# Designing a minibinder against a bacterial HEAT repeat protein

The target is a bacterial HEAT repeat domain-containing protein: MRDRYEPESAFVKAIIAEEVPLSGSEWADHNLQRLIELTRDDIVSNRDWAAFLLAQEDADTPAVRDALLHAASDREAIVRAEAVLGLAKRDALLA

The starting design is an 87-residue minibinder: SMSLRALKRLAFKLIHILKFAGVDEEVISNLNEELENAKTPDEAIEVIEEAMELLRERVVEEEDPDFVEYVEGLIAYVERVLREQQQ

Structure prediction before any mutation:
Amino acid sequence: MRDRYEPESAFVKAIIAEEVPLSGSEWADHNLQRLIELTRDDIVSNRDWAAFLLAQEDADTPAVRDALLHAASDREAIVRAEAVLGLAKRDALLA
Amino acid sequence: SMSLRALKRLAFKLIHILKFAGVDEEVISNLNEELENAKTPDEAIEVIEEAMELLRERVVEEEDPDFVEYVEGLIAYVERVLREQQQ
């Protein structure tokens, strides 16, 4: 039985377990882009975890920031909450 | 097998949910301090288990069935991860 809030994506699970990198190589750049795309996935758990994981990344690129901004308007409250926390963290670091 | 950093990430996710659920800010602050001070996987797992217990207590009070389903699913996922960590 599928758990609503368990990550559906094997890729997301691999990121959580640190089995795939999100920085430090061209391969990692592709993984980061895939994670950004998951913030628009049809499945809530993938969007939620993707927003959370992006918020934790040190990378502060326009693409990451745009993904978090988009997620801040997500139809699901939990995704919006993760995005807002991630944006607030970034705003504090820029101060 | 998850590294210390990966375990701390799971703990941090659980703390985010506690914060979203309106759990007292002093409790959230204490958990974040404990998490920052965790230097071994076992210490990070202790924070995870504490956060899950607080979530279980919060769910008892919750009237929104979607929130209850969310938290119960998240706890179940984290419990599976921790079982696999030991095996």
């Amino acid at each position: 039985m599928r758990d609503r809030y368990e990550p559906e994506s094997a890729f997301v699970k691999a990121i959580i377990a640190e089995e795939v990198p999100l920085s430090g190589s061209e391969w990692a750049d592709h993984n980061l882009q895939r994670l950004i795309e998951l913030t628009r996935d049809d499945i809530v758990s993938n969007r939620d975890w993707a927003a959370f994981l992006l918020a934790q990344e040190d990378a502060d690129t326009p693409a990451v920031r745009d993904a978090l901004l988009h997620a801040a308007s997500d139809r699901e409250a939990i995704v919006r909450a993760e995005a807002v926390l991630g944006l607030a963290k970034r705003d504090a670091l820029l101060a | 097998s998850m590294s210390l950093r990966a375990l701390k990430r799971l703990a941090f996710k659980l703390i985010h949910i506690l914060k979203f659920a309106g759990v007292d800010e002093e409790v959230i602050s204490n958990l974040n301090e404990e998490l920052e001070n965790a230097k071994t996987p076992d210490e990070a797992i202790e924070v995870i288990e504490e956060a899950m217990e607080l979530l279980r207590e919060r769910v008892v009070e919750e009237e929104d069935p979607d929130f209850v389903e969310y938290v119960e699913g998240l706890i179940a996922y984290v419990e599976r991860v921790l079982r696999e960590q030991q095996q």

The site on the target is mostly helical. It combines hydrophobic side chains, including Ile16, Trp49, Phe52, Leu53, Ile78 and Leu85, with the acidic Glu6, Glu18, Asp48 and Glu82. The binder faces it with helices 1 and 4.

All structures and binding effects here are computed predictions, not measurements. Each trial makes its swaps in the binder, starting from the best design so far, and they carry forward only where stated.

## 1. Arg9Phe + Glu69Arg

Arg9, in binder helix 1, hydrogen-bonds to the backbone of target Ile15, forms a salt bridge with Glu18 and rests against Phe52 and Leu53. Glu69, in helix 4, grazes target Tyr5. The variant's predicted affinity sinks far below that of the starting design. Phe9 finds no stable contact, Arg69 only brushes the target, and binder Leu10 loses target Ile16. Losing arginine's polar bonds probably matters, though the swaps are not separated.

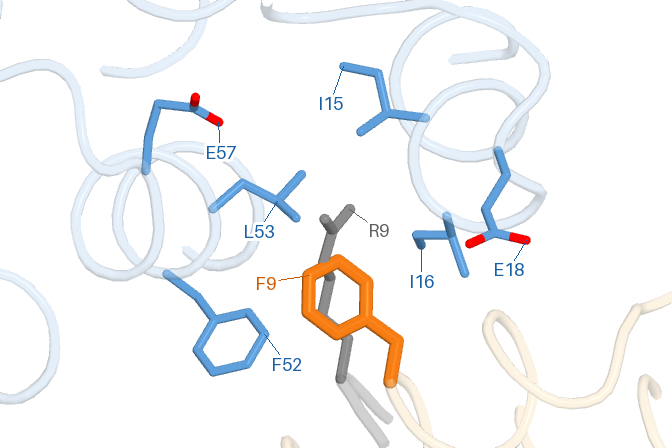
Arg9Phe near target Ile15, Glu18, Phe52 and Leu53, with the old side chain gray, the new one orange and target residues blue. Each close-up shows one of several predicted models, with close polar atoms joined by dashes; the text goes by what most predictions agree on, which may be fewer bonds.

## 2. Phe20Leu + Glu69Asp

Phe20, in helix 1, lies against target Ile78 and Ala81, while binder Glu69 is peripheral. Modelled in complex with the target, this variant is seemingly a weaker binder. Leu20 meets target Ala81 and Leu85 but leaves Ile78, Asp69 skims target Arg4 and Tyr5, and binder Arg9 loses target Phe52. Poorer hydrophobic packing may be responsible.

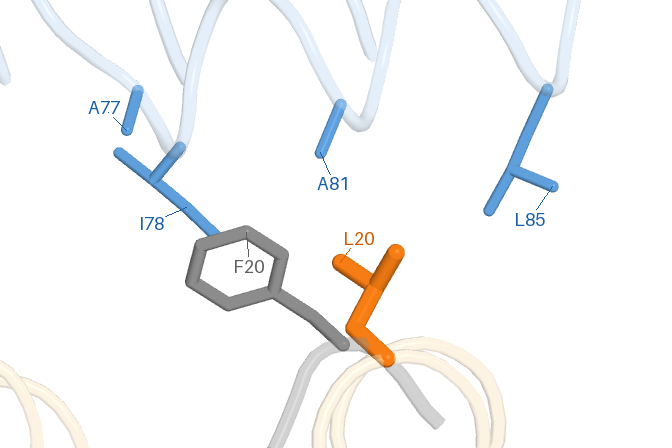
Phe20Leu beside target Ile78, Ala81 and Leu85.

## 3. Phe12Leu + Lys13Val

In helix 1, Phe12 contacts target Phe52 and Gln56. Binder Lys13 forms salt bridges with target Asp48 and Glu82 and lies along Trp49 and Phe52. With these swaps, the binder's predicted hold loosens sharply. No reliable bound arrangement emerges, so new contacts cannot be read. Valine lacks lysine's reach and charge, a plausible cause, but Leu12 may contribute.

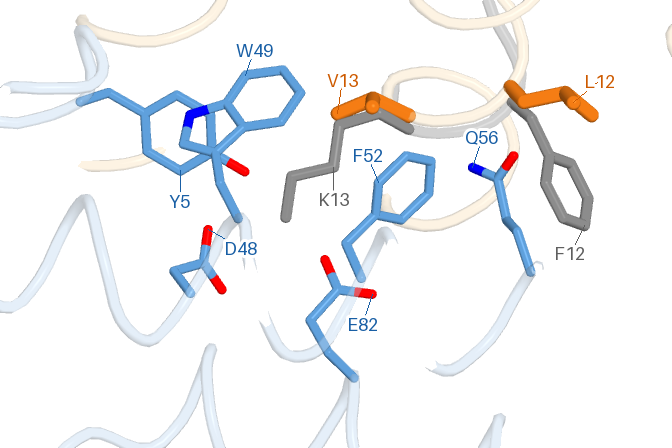
Phe12Leu and Lys13Val with target Asp48, Trp49, Phe52, Gln56 and Glu82.

## 4. Lys13Glu

Here binder Lys13, the partner of target Asp48 and Glu82, changes alone. The Lys13Glu form is predicted to perform far worse than the best design so far. Again the binder cannot be placed with confidence. A negative charge between these carboxylates would likely turn attraction into repulsion.

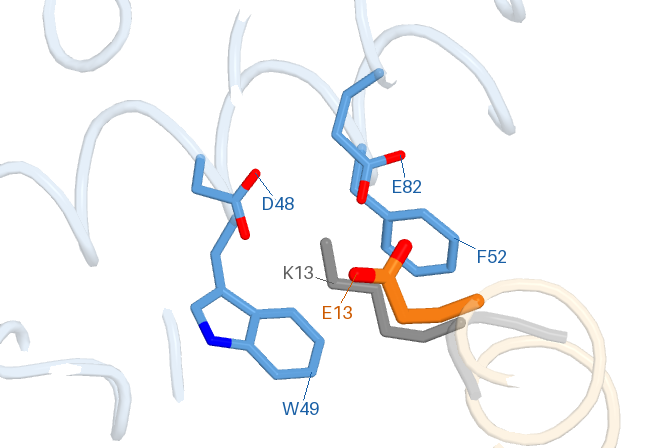
Lys13Glu with target Asp48, Trp49, Phe52 and Glu82.

## 5. Tyr77Lys

Tyr77, in helix 4, rests on the target's loop residues Glu6 and Pro7. Relative to the best design so far, Tyr77Lys is expected to bind far worse. The binder docks differently, with Lys77 bridging to target Asp48 and Glu82 and touching Trp49 and Phe52. These are binder Lys13's former partners, suggesting that the new lysine competes for the same acidic pocket.

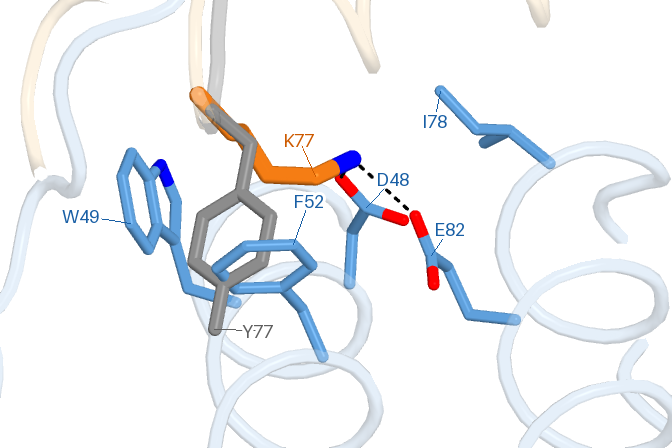
Tyr77Lys near target Asp48, Trp49, Phe52 and Glu82, with the old binder laid onto the new pose.

## 6. Phe20Leu

Binder Phe20, which covers target Ile78 and Ala81, now changes alone. The variant's computed affinity falls below that of the best design so far. Leu20 keeps only Ala81, and binder Arg9 and His16 both lose target Phe52. Both leucine variants give up Ile78, so the larger ring probably spans this patch better.

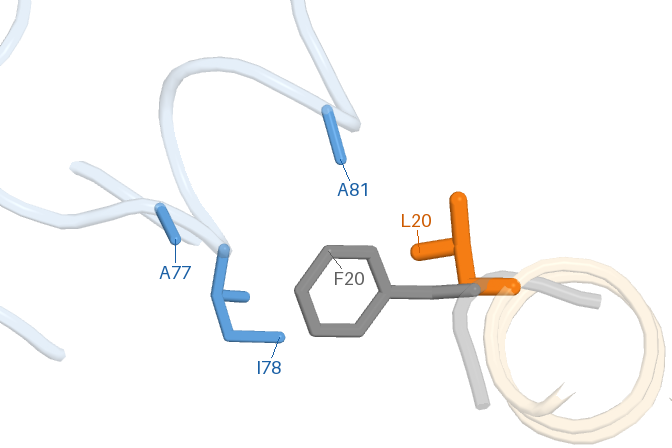
Phe20Leu beside target Ala77, Ile78 and Ala81.

## 7. Ala6Phe

Ala6, early in helix 1, sits against target Ala17. In the modelled complex, Ala6Phe appears to be a weaker binder. Phe6 reaches target Ile16 as well, but the binder shifts, and its Met2 and Ser3 lose their contacts with target Ile16, Ala17 and Glu18. The bulky ring may pry this end away.

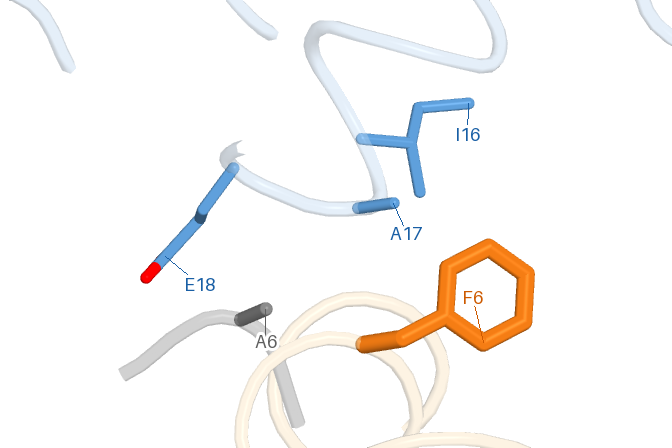
Ala6Phe next to target Ile16, Ala17 and Glu18.

## 8. His16Ser

His16, in helix 1, presses against target Phe52, Glu82 and Leu85 and hydrogen-bonds to Glu82. With His16Ser, the predicted hold on the target tightens, and the swap carries forward. Serine keeps the hydrogen bond while shedding the packing. A small hydroxyl may satisfy Glu82 with less crowding beside binder Lys13.

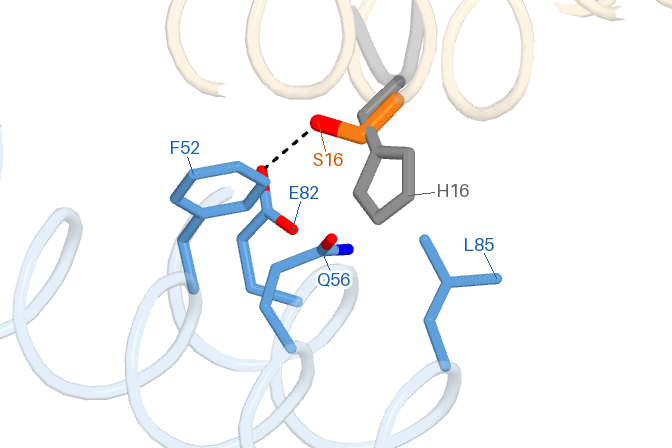
His16Ser with target Phe52, Glu82 and Leu85.

## 9. Tyr77Trp

Binder Tyr77 now touches target Trp49 as well as Glu6 and Pro7. The Tyr77Trp form is computed to perform far worse than the best design so far. Tryptophan keeps the same partners, while binder Ile17 loses target Ile78. The larger ring may disturb the fit, but the contacts hardly explain so large a drop.

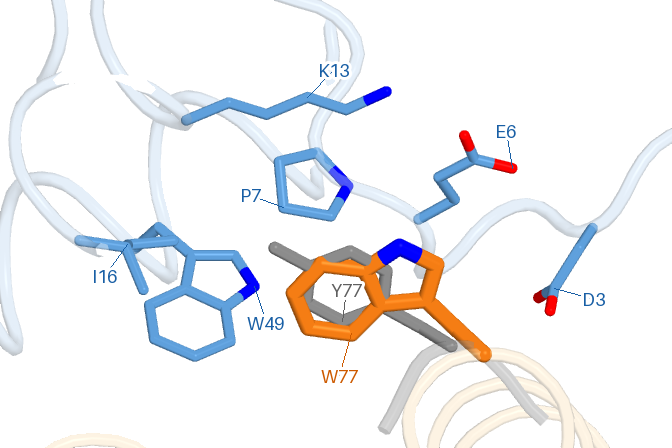
Tyr77Trp near target Glu6, Pro7 and Trp49.

## 10. Leu74Phe

Leu74, in helix 4, leans on target Trp49. Relative to the best design so far, Leu74Phe is predicted to bind worse. Phe74 adds target Tyr5, but binder Met2 loses target Ile16, and binder Arg9 loses both target Phe52 and a hydrogen bond to the Ile16 backbone. Extra bulk on helix 4 seems to unsettle helix 1.

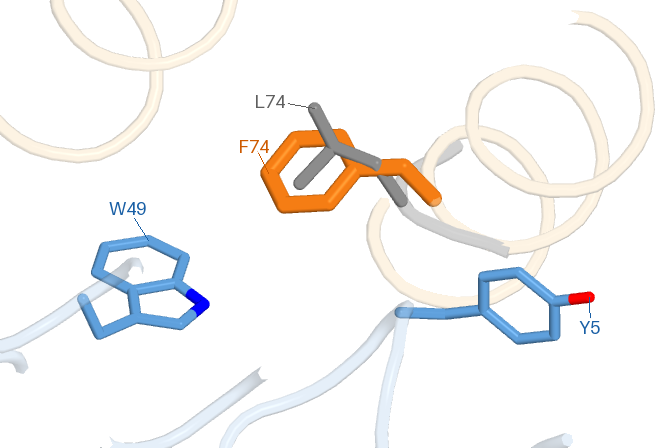
Leu74Phe beside target Tyr5 and Trp49.

## 11. Arg9Trp + Ala76Val

Binder Arg9 currently hydrogen-bonds to the backbone of target Ile15 and Ile16 and lies against Ile16, Phe52 and Leu53. Ala76, in helix 4, has no lasting target contact. The variant's predicted affinity drops far below that of the best design so far. Its placement is too uncertain to assign contacts. Like phenylalanine, tryptophan may be a poor substitute for a flexible cation, although valine's low helix propensity could also hurt.

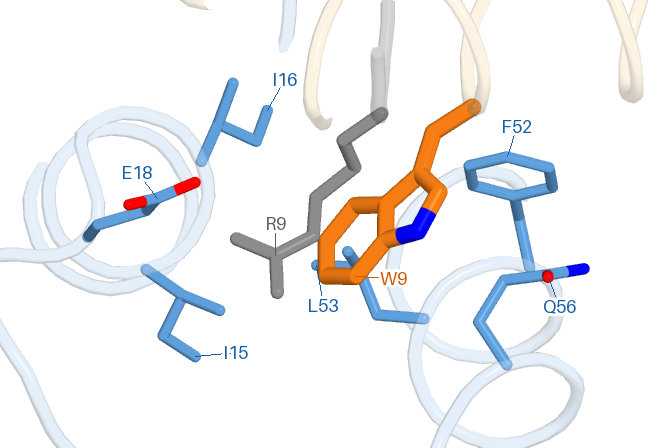
Arg9Trp with target Ile15, Ile16, Glu18, Phe52 and Leu53.

## 12. Arg5Lys + Arg9Lys

Arg5, in helix 1, forms a salt bridge with target Glu18, while binder Arg9 holds the nearby target backbone. Modelled with the target, this variant is seemingly a stronger binder, and both swaps carry forward. Lys5 keeps its salt bridge. Lys9 gives up the backbone bonds and Phe52, but pairs with Glu18 and still touches target Ile16 and Leu53. The added charge pairing may outweigh contacts lost here and elsewhere, though neither swap can be credited alone.

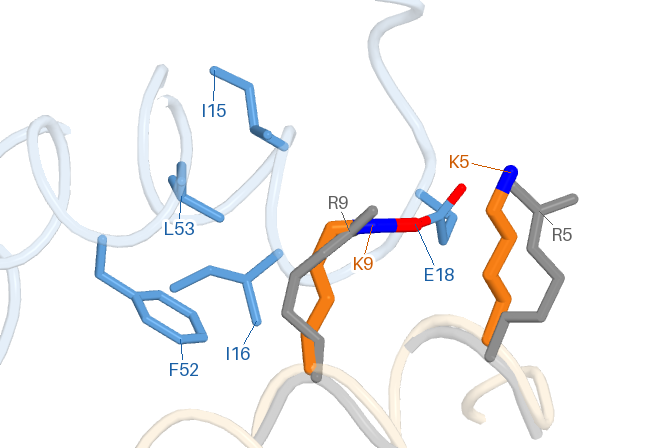
Arg5Lys and Arg9Lys around target Ile16, Glu18 and Leu53.

## 13. Ala6Gly + Tyr77Trp

Binder Ala6 meets target Ala17, and binder Tyr77 meets target Glu6, Pro7 and Trp49. With both swapped, the modelled hold loosens greatly. Gly6 leaves Ala17, Trp77 keeps tyrosine's partners, and binder Phe12 loses target Gln56. Given trial 9, tryptophan could account for the loss, while glycine may also destabilize the helix.

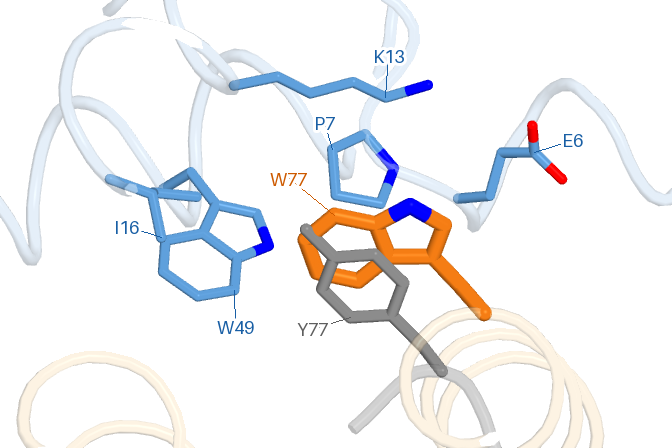
Tyr77Trp alongside target Glu6, Pro7 and Trp49.

## 14. Tyr70His + Tyr77Asn

Tyr70, in helix 4, contacts target Tyr5 and Ile78 and hydrogen-bonds to Asp48. Binder Tyr77 covers target Glu6, Pro7 and Trp49. This form is expected to perform far worse than the best design so far. No dependable complex is predicted. The shorter side chains probably leave helix 4 poorly anchored, with each swap's share unknown.

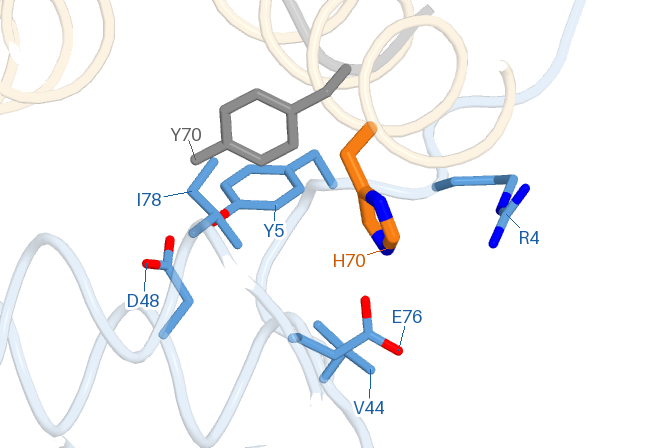
Tyr70His near target Tyr5, Asp48 and Ile78.

## 15. Leu10Asp

Leu10, in helix 1, nestles against target Ile16. Relative to the best design so far, Leu10Asp is predicted to bind far worse. Asp10 only grazes target Ile16 and Trp49. The likely cost is lost packing, together with stripping water from a charge in hydrophobic surroundings.

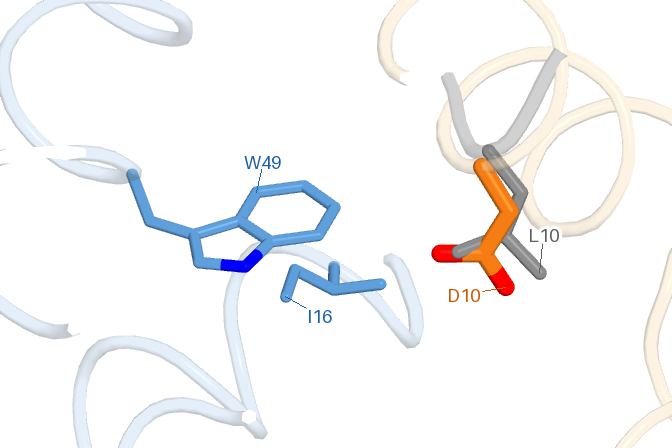
Leu10Asp beside target Ile16 and Trp49.

## 16. Met2Ile + Phe12Asn

Met2, in the binder's opening loop, brushes target Ile16, and binder Phe12 lies on target Phe52 and Gln56. The variant's predicted affinity stays about level with the best design so far, and the swaps are not kept. Ile2 has no stable contact, while Asn12 retains Phe52 and Gln56 and hydrogen-bonds to the latter. That bond may offset losing the ring and binder Lys5's salt bridge to target Glu18.

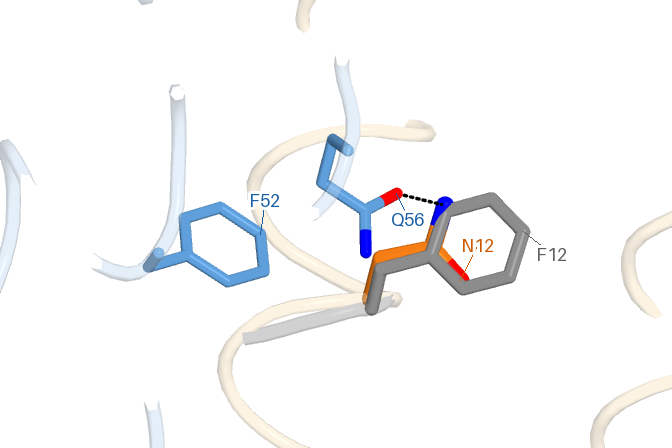
Phe12Asn with target Phe52 and Gln56.

## 17. Pro65Gln

Pro65, in helix 4, makes no persistent contact with the target. With Pro65Gln, the computed hold is essentially unchanged, and the swap is not kept. Gln65 also stays clear of the target. Binder Asp66 gains a backbone hydrogen bond and Glu69 a salt bridge, both with target Arg4, but these may be too exposed to add much.

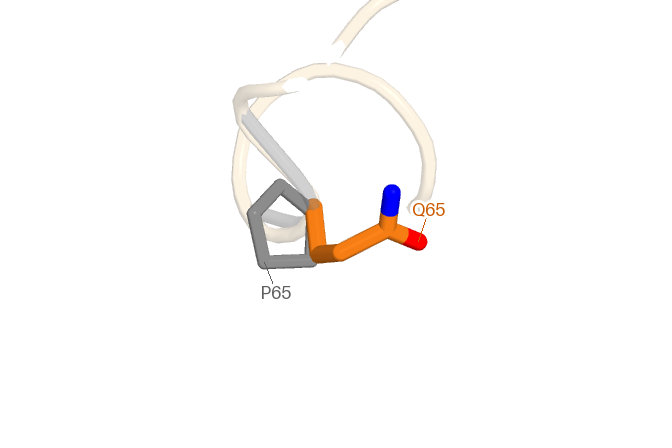
Pro65Gln, with no target residue close enough to be drawn.

## The final design and what this target wants

The best design overall comes from trial 12, carries Arg5Lys + Arg9Lys + His16Ser, and is predicted to bind far better than the start: SMSLKALKKLAFKLISILKFAGVDEEVISNLNEELENAKTPDEAIEVIEEAMELLRERVVEEEDPDFVEYVEGLIAYVERVLREQQQ

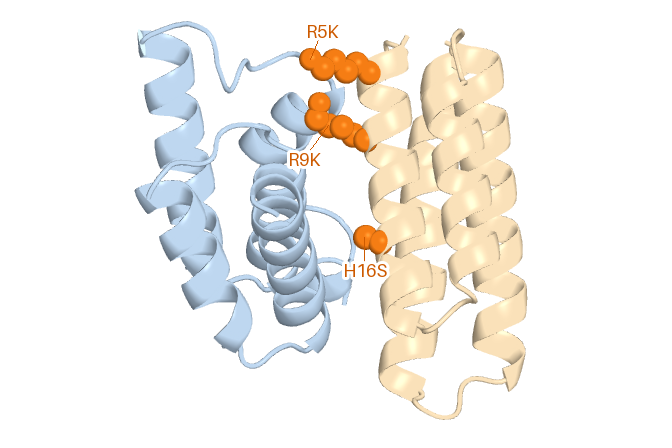
The final complex, with the target pale blue, the binder pale orange and the side chains that differ from the start as orange spheres.

On binder helix 1, the predictions favor flexible positive side chains facing the target's acids: Lys13 for Asp48 and Glu82, and lysines at 5 and 9, tested only together, for Glu18. They also favor a small hydrogen-bonding serine at 16, alanine at 6, hydrophobic Leu10 against target Ile16, and aromatic Phe20 over target Ile78 and Ala81. On helix 4, they favor keeping Leu74 and Tyr77, and probably Tyr70, which bonds to target Asp48. Binder positions 2, 12 and 65 appear more tolerant.

The predictions disfavor acids at binder positions 10 and 13, larger rings at 6, 74 and 77, lysine at 77, leucine at 20 and, judging from paired swaps, aromatics at 9. An extra local contact seems to help little when it disturbs the rest of the interface.